Mutations in a minibinder designed against a Gemmatimonas carboxypeptidase regulatory-like domain-containing protein

Target sequence: MSATDSSGGSQDYFARIRGTVTRADGASTARAGIGVSCTGSDDQPFGVTADADANGRFEVDLNIPPVFRPLEGPVFACRVLTPYNGLPLVEKTVVIPVGTGTRPVTEVALVIP

Starting binder sequence: MIEEPELISLKELRKILREYNSEVFFNPEVTEEDIEEGLKKFEFWKKALGAKEAKFYRMELNGKYYLVFIFFR

Here is the predicted structure of the unmutated complex.
């Protein structure tokens, strides 16, 4: 733990991933589980979960403690994934920018085949 | 009766992440009243990821509590 992170001040990296999950057959994706697993320069994963809404839209805020070191950018490499009914996970890899006074937004579309 | 998940420190978490091949999820801004919902999510993701071993912890970071799921490969 870094001594510079000991106060209540914001030292986290911030990001948002948002988008859609859809099925190729057109069926509903309401309440689909969304997982985001990110790694940076230290190869230590940090992840967050969320649920899609009634329209298959999701939004995931990432507040990444500074113990998790980003890649140059600063960015993190993230797997955005959704499980579906005993089938292999559907996932997409994205590189997301992060901020320390801003929350950059990355758009992702997941399609369940 | 619902037992609170064991508290884990960041130092302990970093040790696990160094020693084991694992996936970790933090559910930020979780209050104590969300522990029941957190357990349901933990069990869902354990099954969804096919994890044979998993741990459910609670952690405090920067004055906020997190429900922390660790899934071992």
């Amino acid at each position: 733990m870094s001594a510079t992170d000991s106060s209540g001040g914001s030292q986290d990296y911030f990001a948002r991933i948002r988008g859609t999950v859809t099925r190729a057959d057109g069926a509903s994706t309401a309440r689909a589980g969304i997982g985001v697993s990110c790694t940076g320069s230290d190869d230590q994963p940090f992840g967050v979960t969320a649920d899609a809404d009634a329209n298959g839209r999701f939004e995931v805020d990432l507040n990444i403690p500074p113990v998790f070191r980003p890649l140059e950018g600063p960015v993190f490499a993230c797997r955005v994934l959704t499980p579906y009914n005993g089938l292999p996970l559907v996932e997409k890899t994205v590189v997301i920018p992060v901020g320390t006074g801003t929350r950059p937004v990355t758009e992702v579309a997941l399609v369940i085949p | 009766m619902i037992e609170e998940p064991e508290l884990i420190s960041l130092k302990e978490l970093r040790k696990i992440l160094r020693e084991y091949n694992s996936e970790v999820f933090f559910n930020p801004e979780v209050t104590e009243e969300d522990i029941e919902e957190g357990l349901k999510k933990f069990e869902f993701w354990k099954k969804a990821l096919g994890a044979k071993e998993a741990k459910f912890y609670r952690m405090e970071l920067n004055g906020k509590y997190y429900l922390v799921f660790i899934f071992f490969r």

All structures and binding outcomes described here were predicted computationally, and none was measured.

1. The first candidate changed N to Y at position 27 and L to A at position 49. Binder N27, in strand 1, had hydrogen-bonded to target T49, while L49, in helix 2, had grazed target L89. The variant was predicted to bind far worse than the starting design and was dropped. It could not be placed reliably on the target. Tyrosine may have been too large for the hydrogen-bonding site, although the two mutations were not separated.

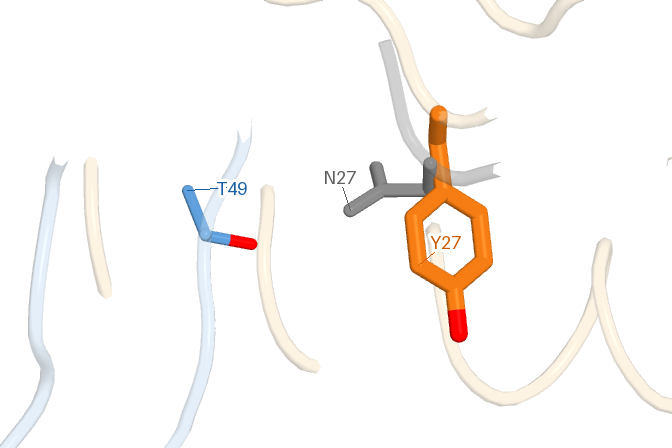
N27Y beside target T49, with the old side chain in gray, the new one in orange and target residues in blue. These views use one predicted model apiece and draw its polar contacts as dashes; a bond that most other predictions lack is treated as absent in the text.

2. The mutation A to R at position 48 replaced a helix 2 methyl group that rested against target P83. Introducing it decreased the predicted affinity, so the starting design was retained. The binding geometry became uncertain. A long, charged side chain probably suited this close, nonpolar contact poorly.

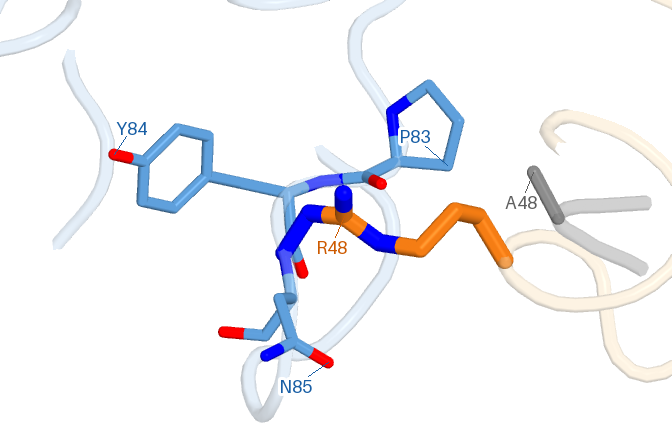
A48R with target P83, Y84 and N85.

3. This candidate changed N to D at position 62, a binder loop residue that had hydrogen-bonded to target D12. The D62 form was predicted to perform better than the starting design and was carried forward. D62 only brushed target P66, but binder L10 gained contacts with target Q44 and F68, and binder V24 with target P45. The bond to D12 appeared dispensable, and the benefit may have come from closer packing elsewhere.

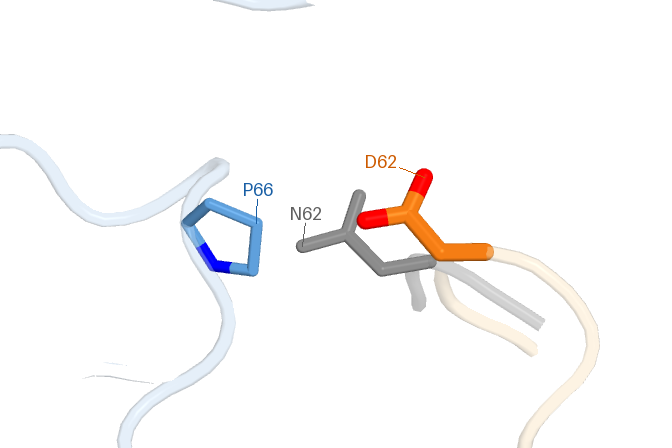
N62D near target P66, with the old binder superimposed on the new pose.

4. The mutations were L to H at position 10 and F to S at position 25. Binder L10, in helix 1, had contacted target Q44, V67 and F68, and F25, in strand 1, had covered target G35, G47, V48 and T49. The predicted verdict was a severely impaired binder, and the pair was discarded. No dependable complex emerged, plausibly because two hydrophobic contacts had been handed to polar residues at once.

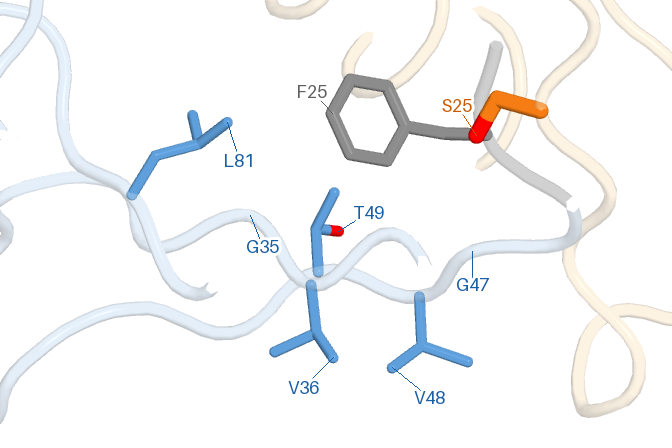
F25S with target G35, V36, G47, V48, T49 and L81.

5. Next came N to S at position 27 with A to F at position 48, altering the binder's hydrogen bond to target T49 and its contact with target P83. The variant was expected to bind much more loosely than the best design so far and was not kept. Its placement was unresolved. Serine may have been too short to reach T49, or phenylalanine too bulky beside P83.

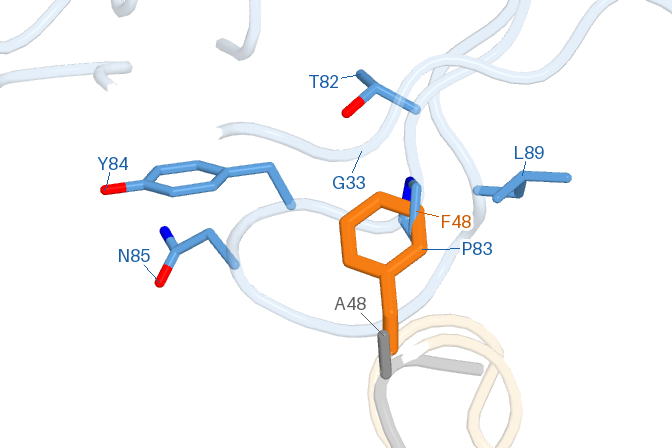
A48F near target G33, P83, Y84 and L89, with the variant superimposed on the earlier design's pose.

6. This candidate combined S to V at position 22, in strand 1, with K to E at position 47, in helix 2. Neither original residue had touched the target consistently. The binder was a stronger predicted hit than the best design so far, and both mutations were retained. The new residues also made no lasting contact, but binder N27 gained a hydrogen bond to the backbone of target T49. The effect was probably indirect, perhaps through valine's preference for strands or the altered surface charge.

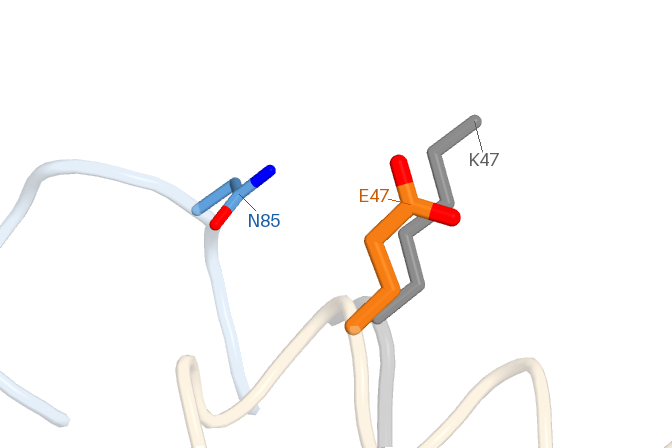
K47E near target N85.

7. The mutations were L to P at position 17 and F to P at position 26. Binder L17, in helix 1, had lain against target P45. F26, in strand 1, had contacted target F46 and F68 and formed a backbone hydrogen bond with target G47. The variant was predicted to bind far worse and was dropped. The binder took up a different pose, with neither proline in steady contact. Lacking an amide hydrogen, proline could have disrupted both the helix and the strand pairing.

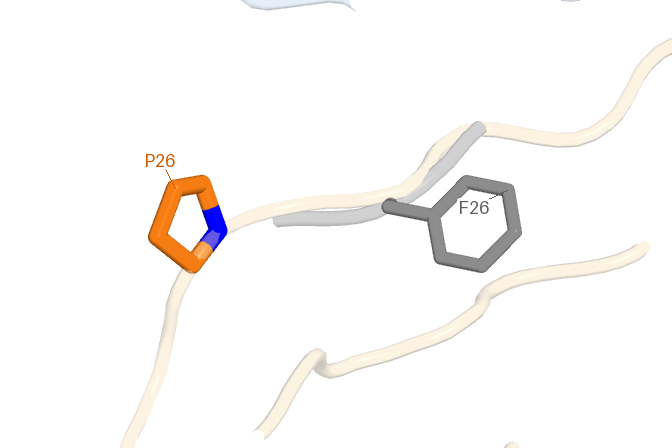
F26P, with the old binder superimposed on the new pose and no target residue close enough to be drawn.

8. This candidate changed L to F at position 17 and A to F at position 48, where the binder had met target P45 and P83, respectively. Introducing the pair sharply decreased the predicted affinity, and it was set aside. No trustworthy binding mode was found. Either ring might have crowded the interface, although the result matched the earlier losses with larger residues at position 48.

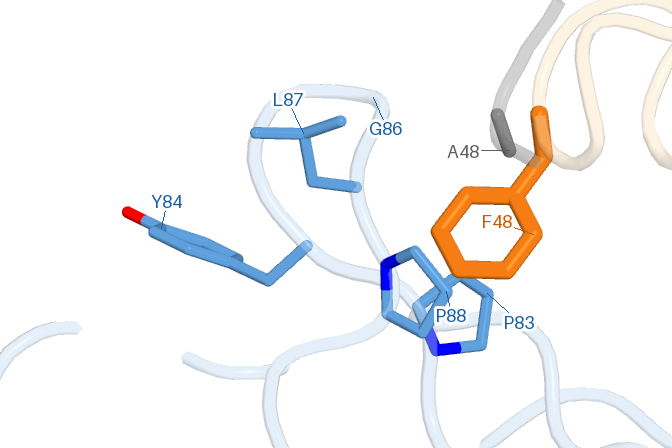
A48F with target P83, Y84, G86, L87 and P88.

9. The mutation V to P at position 24 altered a strand 1 residue that had touched target P45. The P24 form was predicted to perform far worse than the best design so far and was not adopted. Proline still met P45 and made a backbone hydrogen bond with target G47, while binder L10 lost target F68. These modest changes did not explain so large a loss, which may have reflected strain in the strand.

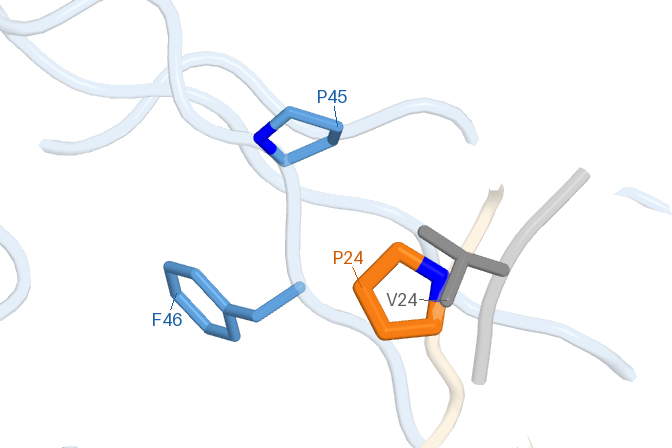
V24P with target P45 and F46.

10. This candidate changed D to T at position 62, where the binder loop had lightly touched target P66. The predicted verdict was a roughly equivalent binder, and D62 stayed. Threonine sat more fully against P66, while binder V24 lost target P45. A negative charge therefore seemed unnecessary at this position.

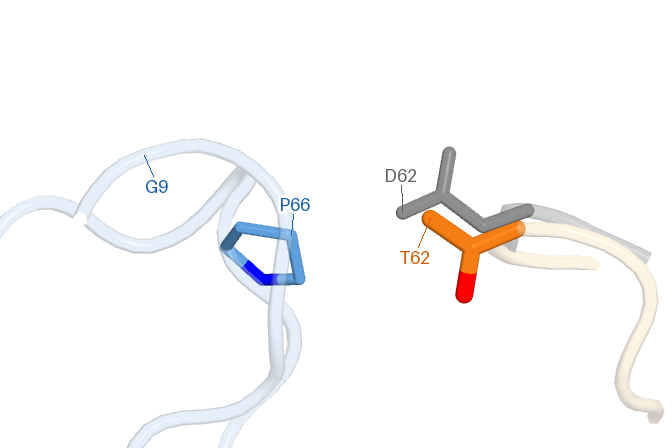
D62T with target G9 and P66.

11. The mutation F to L at position 25 replaced the binder ring lying across target G35, G47, V48 and T49. With leucine, the binder was expected to hold the target far more loosely, so F25 was kept. The complex could not be modelled with confidence. Hydrophobicity alone appeared insufficient, probably because the glycines left a flat surface that a broad ring covered better than a branched side chain.

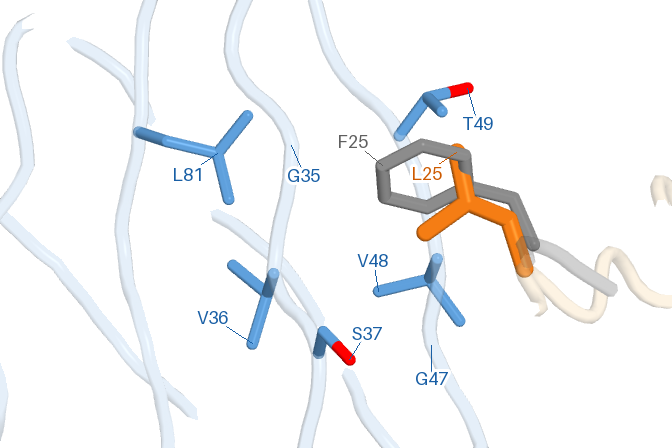
F25L with target G35, S37, G47, V48, T49 and L81.

12. The mutations were E to D at position 23 and F to L at position 26, both in strand 1. Binder E23 had formed a salt bridge with target R79, and F26 had contacted target F46 and F68 while pairing with the G47 backbone. This binder was a much weaker predicted hit and was discarded. The salt bridge, backbone bond and F46 contact survived, but binder L26 and L10 no longer reached target F68, and binder V24 lost target P45. The shorter aspartate may have pulled the strand out of place to reach R79, though this candidate alone could not assign the cause.

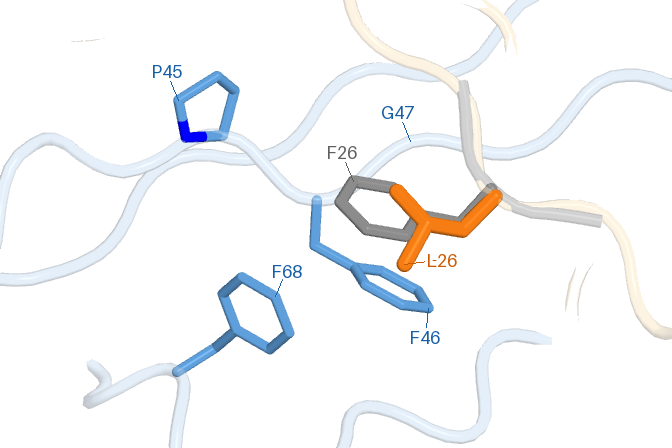
F26L with target P45, F46, G47 and F68.

13. This candidate changed N to M at position 27 and L to N at position 61. Binder N27 had hydrogen-bonded to target T49, including its backbone, and L61, in strand 2, had rested on target P65 and F68. The variant was predicted to bind far worse and was dropped. Its position on the target was uncertain. Methionine could not readily reproduce the hydrogen bonds, and asparagine put a polar group against a nonpolar patch, so either could have been responsible.

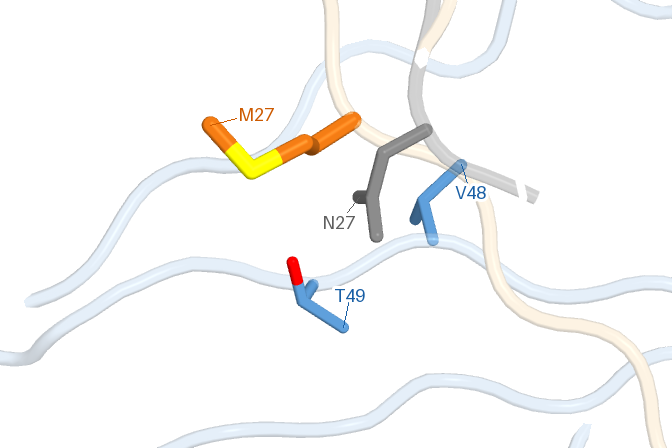
N27M with target V48 and T49.

14. The mutations were V to K at position 24, which had contacted target P45, and E to Y at position 47, which had no consistent target partner. Introducing them greatly decreased the predicted affinity, and neither was kept. No reliable arrangement was obtained. Lysine may have been poorly accommodated beside the nonpolar P45, but a contribution from tyrosine could not be excluded.

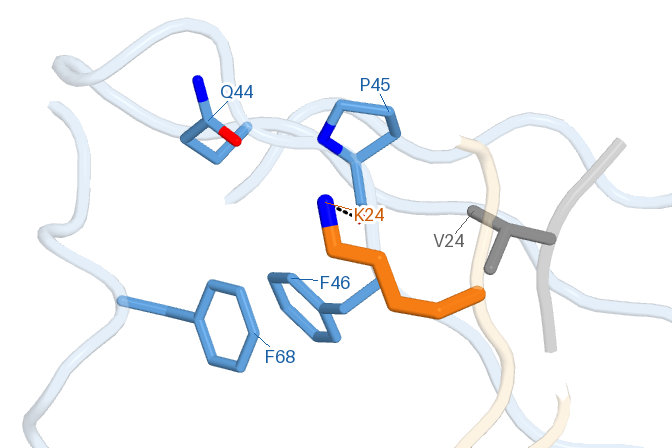
V24K with target Q44, P45, F46 and F68.

15. This candidate paired F to L at position 26 with L to I at position 61. Binder F26 had contacted target F46, F68 and the G47 backbone, and L61 had contacted target P65 and F68. The new form was predicted to outperform the best design so far and replaced it. L26 kept F46 and the backbone bond but not F68, I61 kept both partners, and binder V24 lost target P45. The contacts did not explain the gain. Since candidate 12 also carried L26, its loss probably arose from D23, unless I61 compensated for the leucine here.

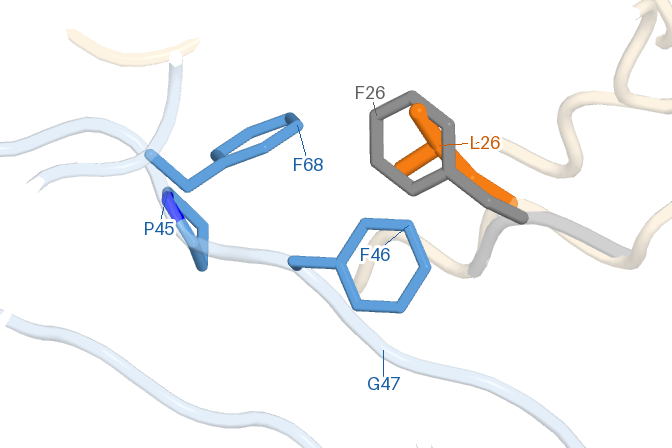
F26L beside target P45, F46, G47 and F68.

16. The mutation L to F at position 13 enlarged a helix 1 residue that had touched target Q44. The predicted verdict was a comparable binder, and L13 was retained. F13 reached target F68, binder R14 and L17 gained target Q44, and binder V24 regained target P45. However, binder L10 lost Q44 and F68, and binder L49 lost target P83. The gains and losses apparently cancelled.

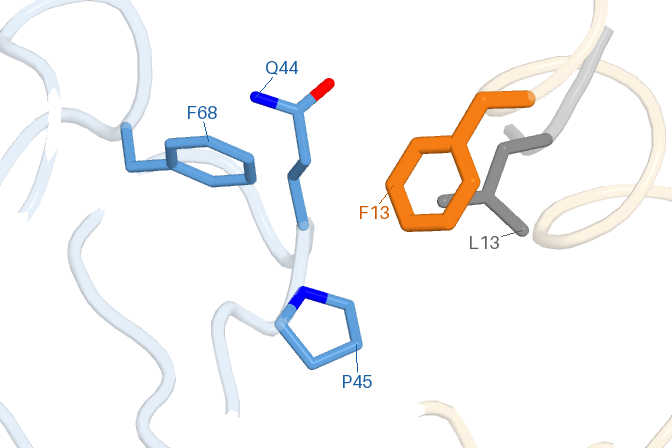
L13F with target Q44, P45 and F68.

17. This candidate changed R to L at position 14, in helix 1, and V to P at position 24. Binder R14 had skimmed target D42 and Q44, and V24 had skimmed target S37 and G47. The variant was expected to bind much more loosely and was not adopted. The pose shifted, with L14 meeting target V67 and P24 meeting target P45 and the G47 backbone. Binder E23 gained a hydrogen bond to target S37 and binder F44 reached target P83, but binder L10, L17 and L49 lost target Q44, P45 and P83, respectively. Proline was the likelier cause, given its effect alone in candidate 9.

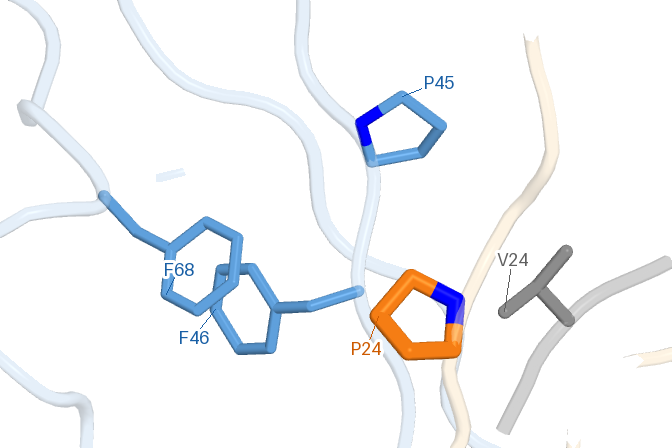
V24P with target P45, F46 and F68.

The best design overall was candidate 15, carrying S22V, F26L, K47E, L61I and N62D. It had a confidently modelled interface and was predicted to bind far better than the starting design.

Final binder sequence: MIEEPELISLKELRKILREYNVEVFLNPEVTEEDIEEGLKKFEFWKEALGAKEAKFYRMEIDGKYYLVFIFFR

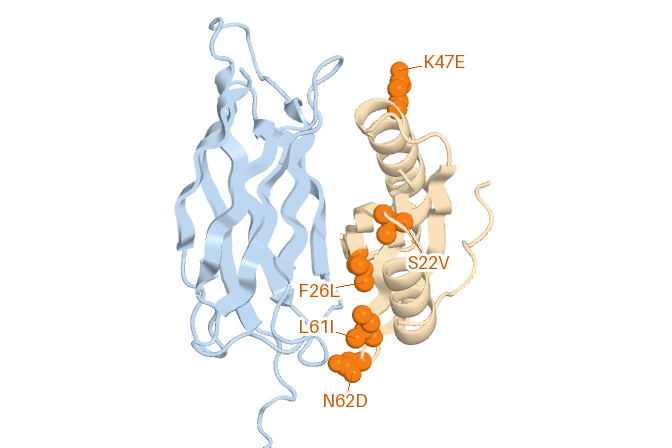
The final complex, with the target in pale blue, the binder in pale orange and side chains that differ from the start as orange spheres.

For this target, the predictions favored a binder strand paired with the target G47 backbone through position 26, where leucine sufficed alongside I61 to cover target F46. Along that strand they favored an aromatic ring at 25 over target G35, G47, V48 and T49, asparagine at 27 to hydrogen-bond with target T49, and glutamate at 23 opposite target R79. On one flank, nonpolar binder residues at 10, 13, 17 and 61 covered target Q44, P45, P65, V67 and F68. On the other, binder W45, which was never varied, spanned target G33 to G35, T49, L81 and P83, with a small alanine at 48 beside P83. Binder position 62 accepted aspartate or threonine, and V22 with E47 helped without steady target contact.

The predictions disfavored proline at binder position 24, leucine at 25 and arginine at 48, each tested alone. Paired mutations argued less firmly against phenylalanine at 48, replacement of N27, aspartate at 23, lysine at 24, proline at 17 or 26, and polar residues at 10, 25 or 61.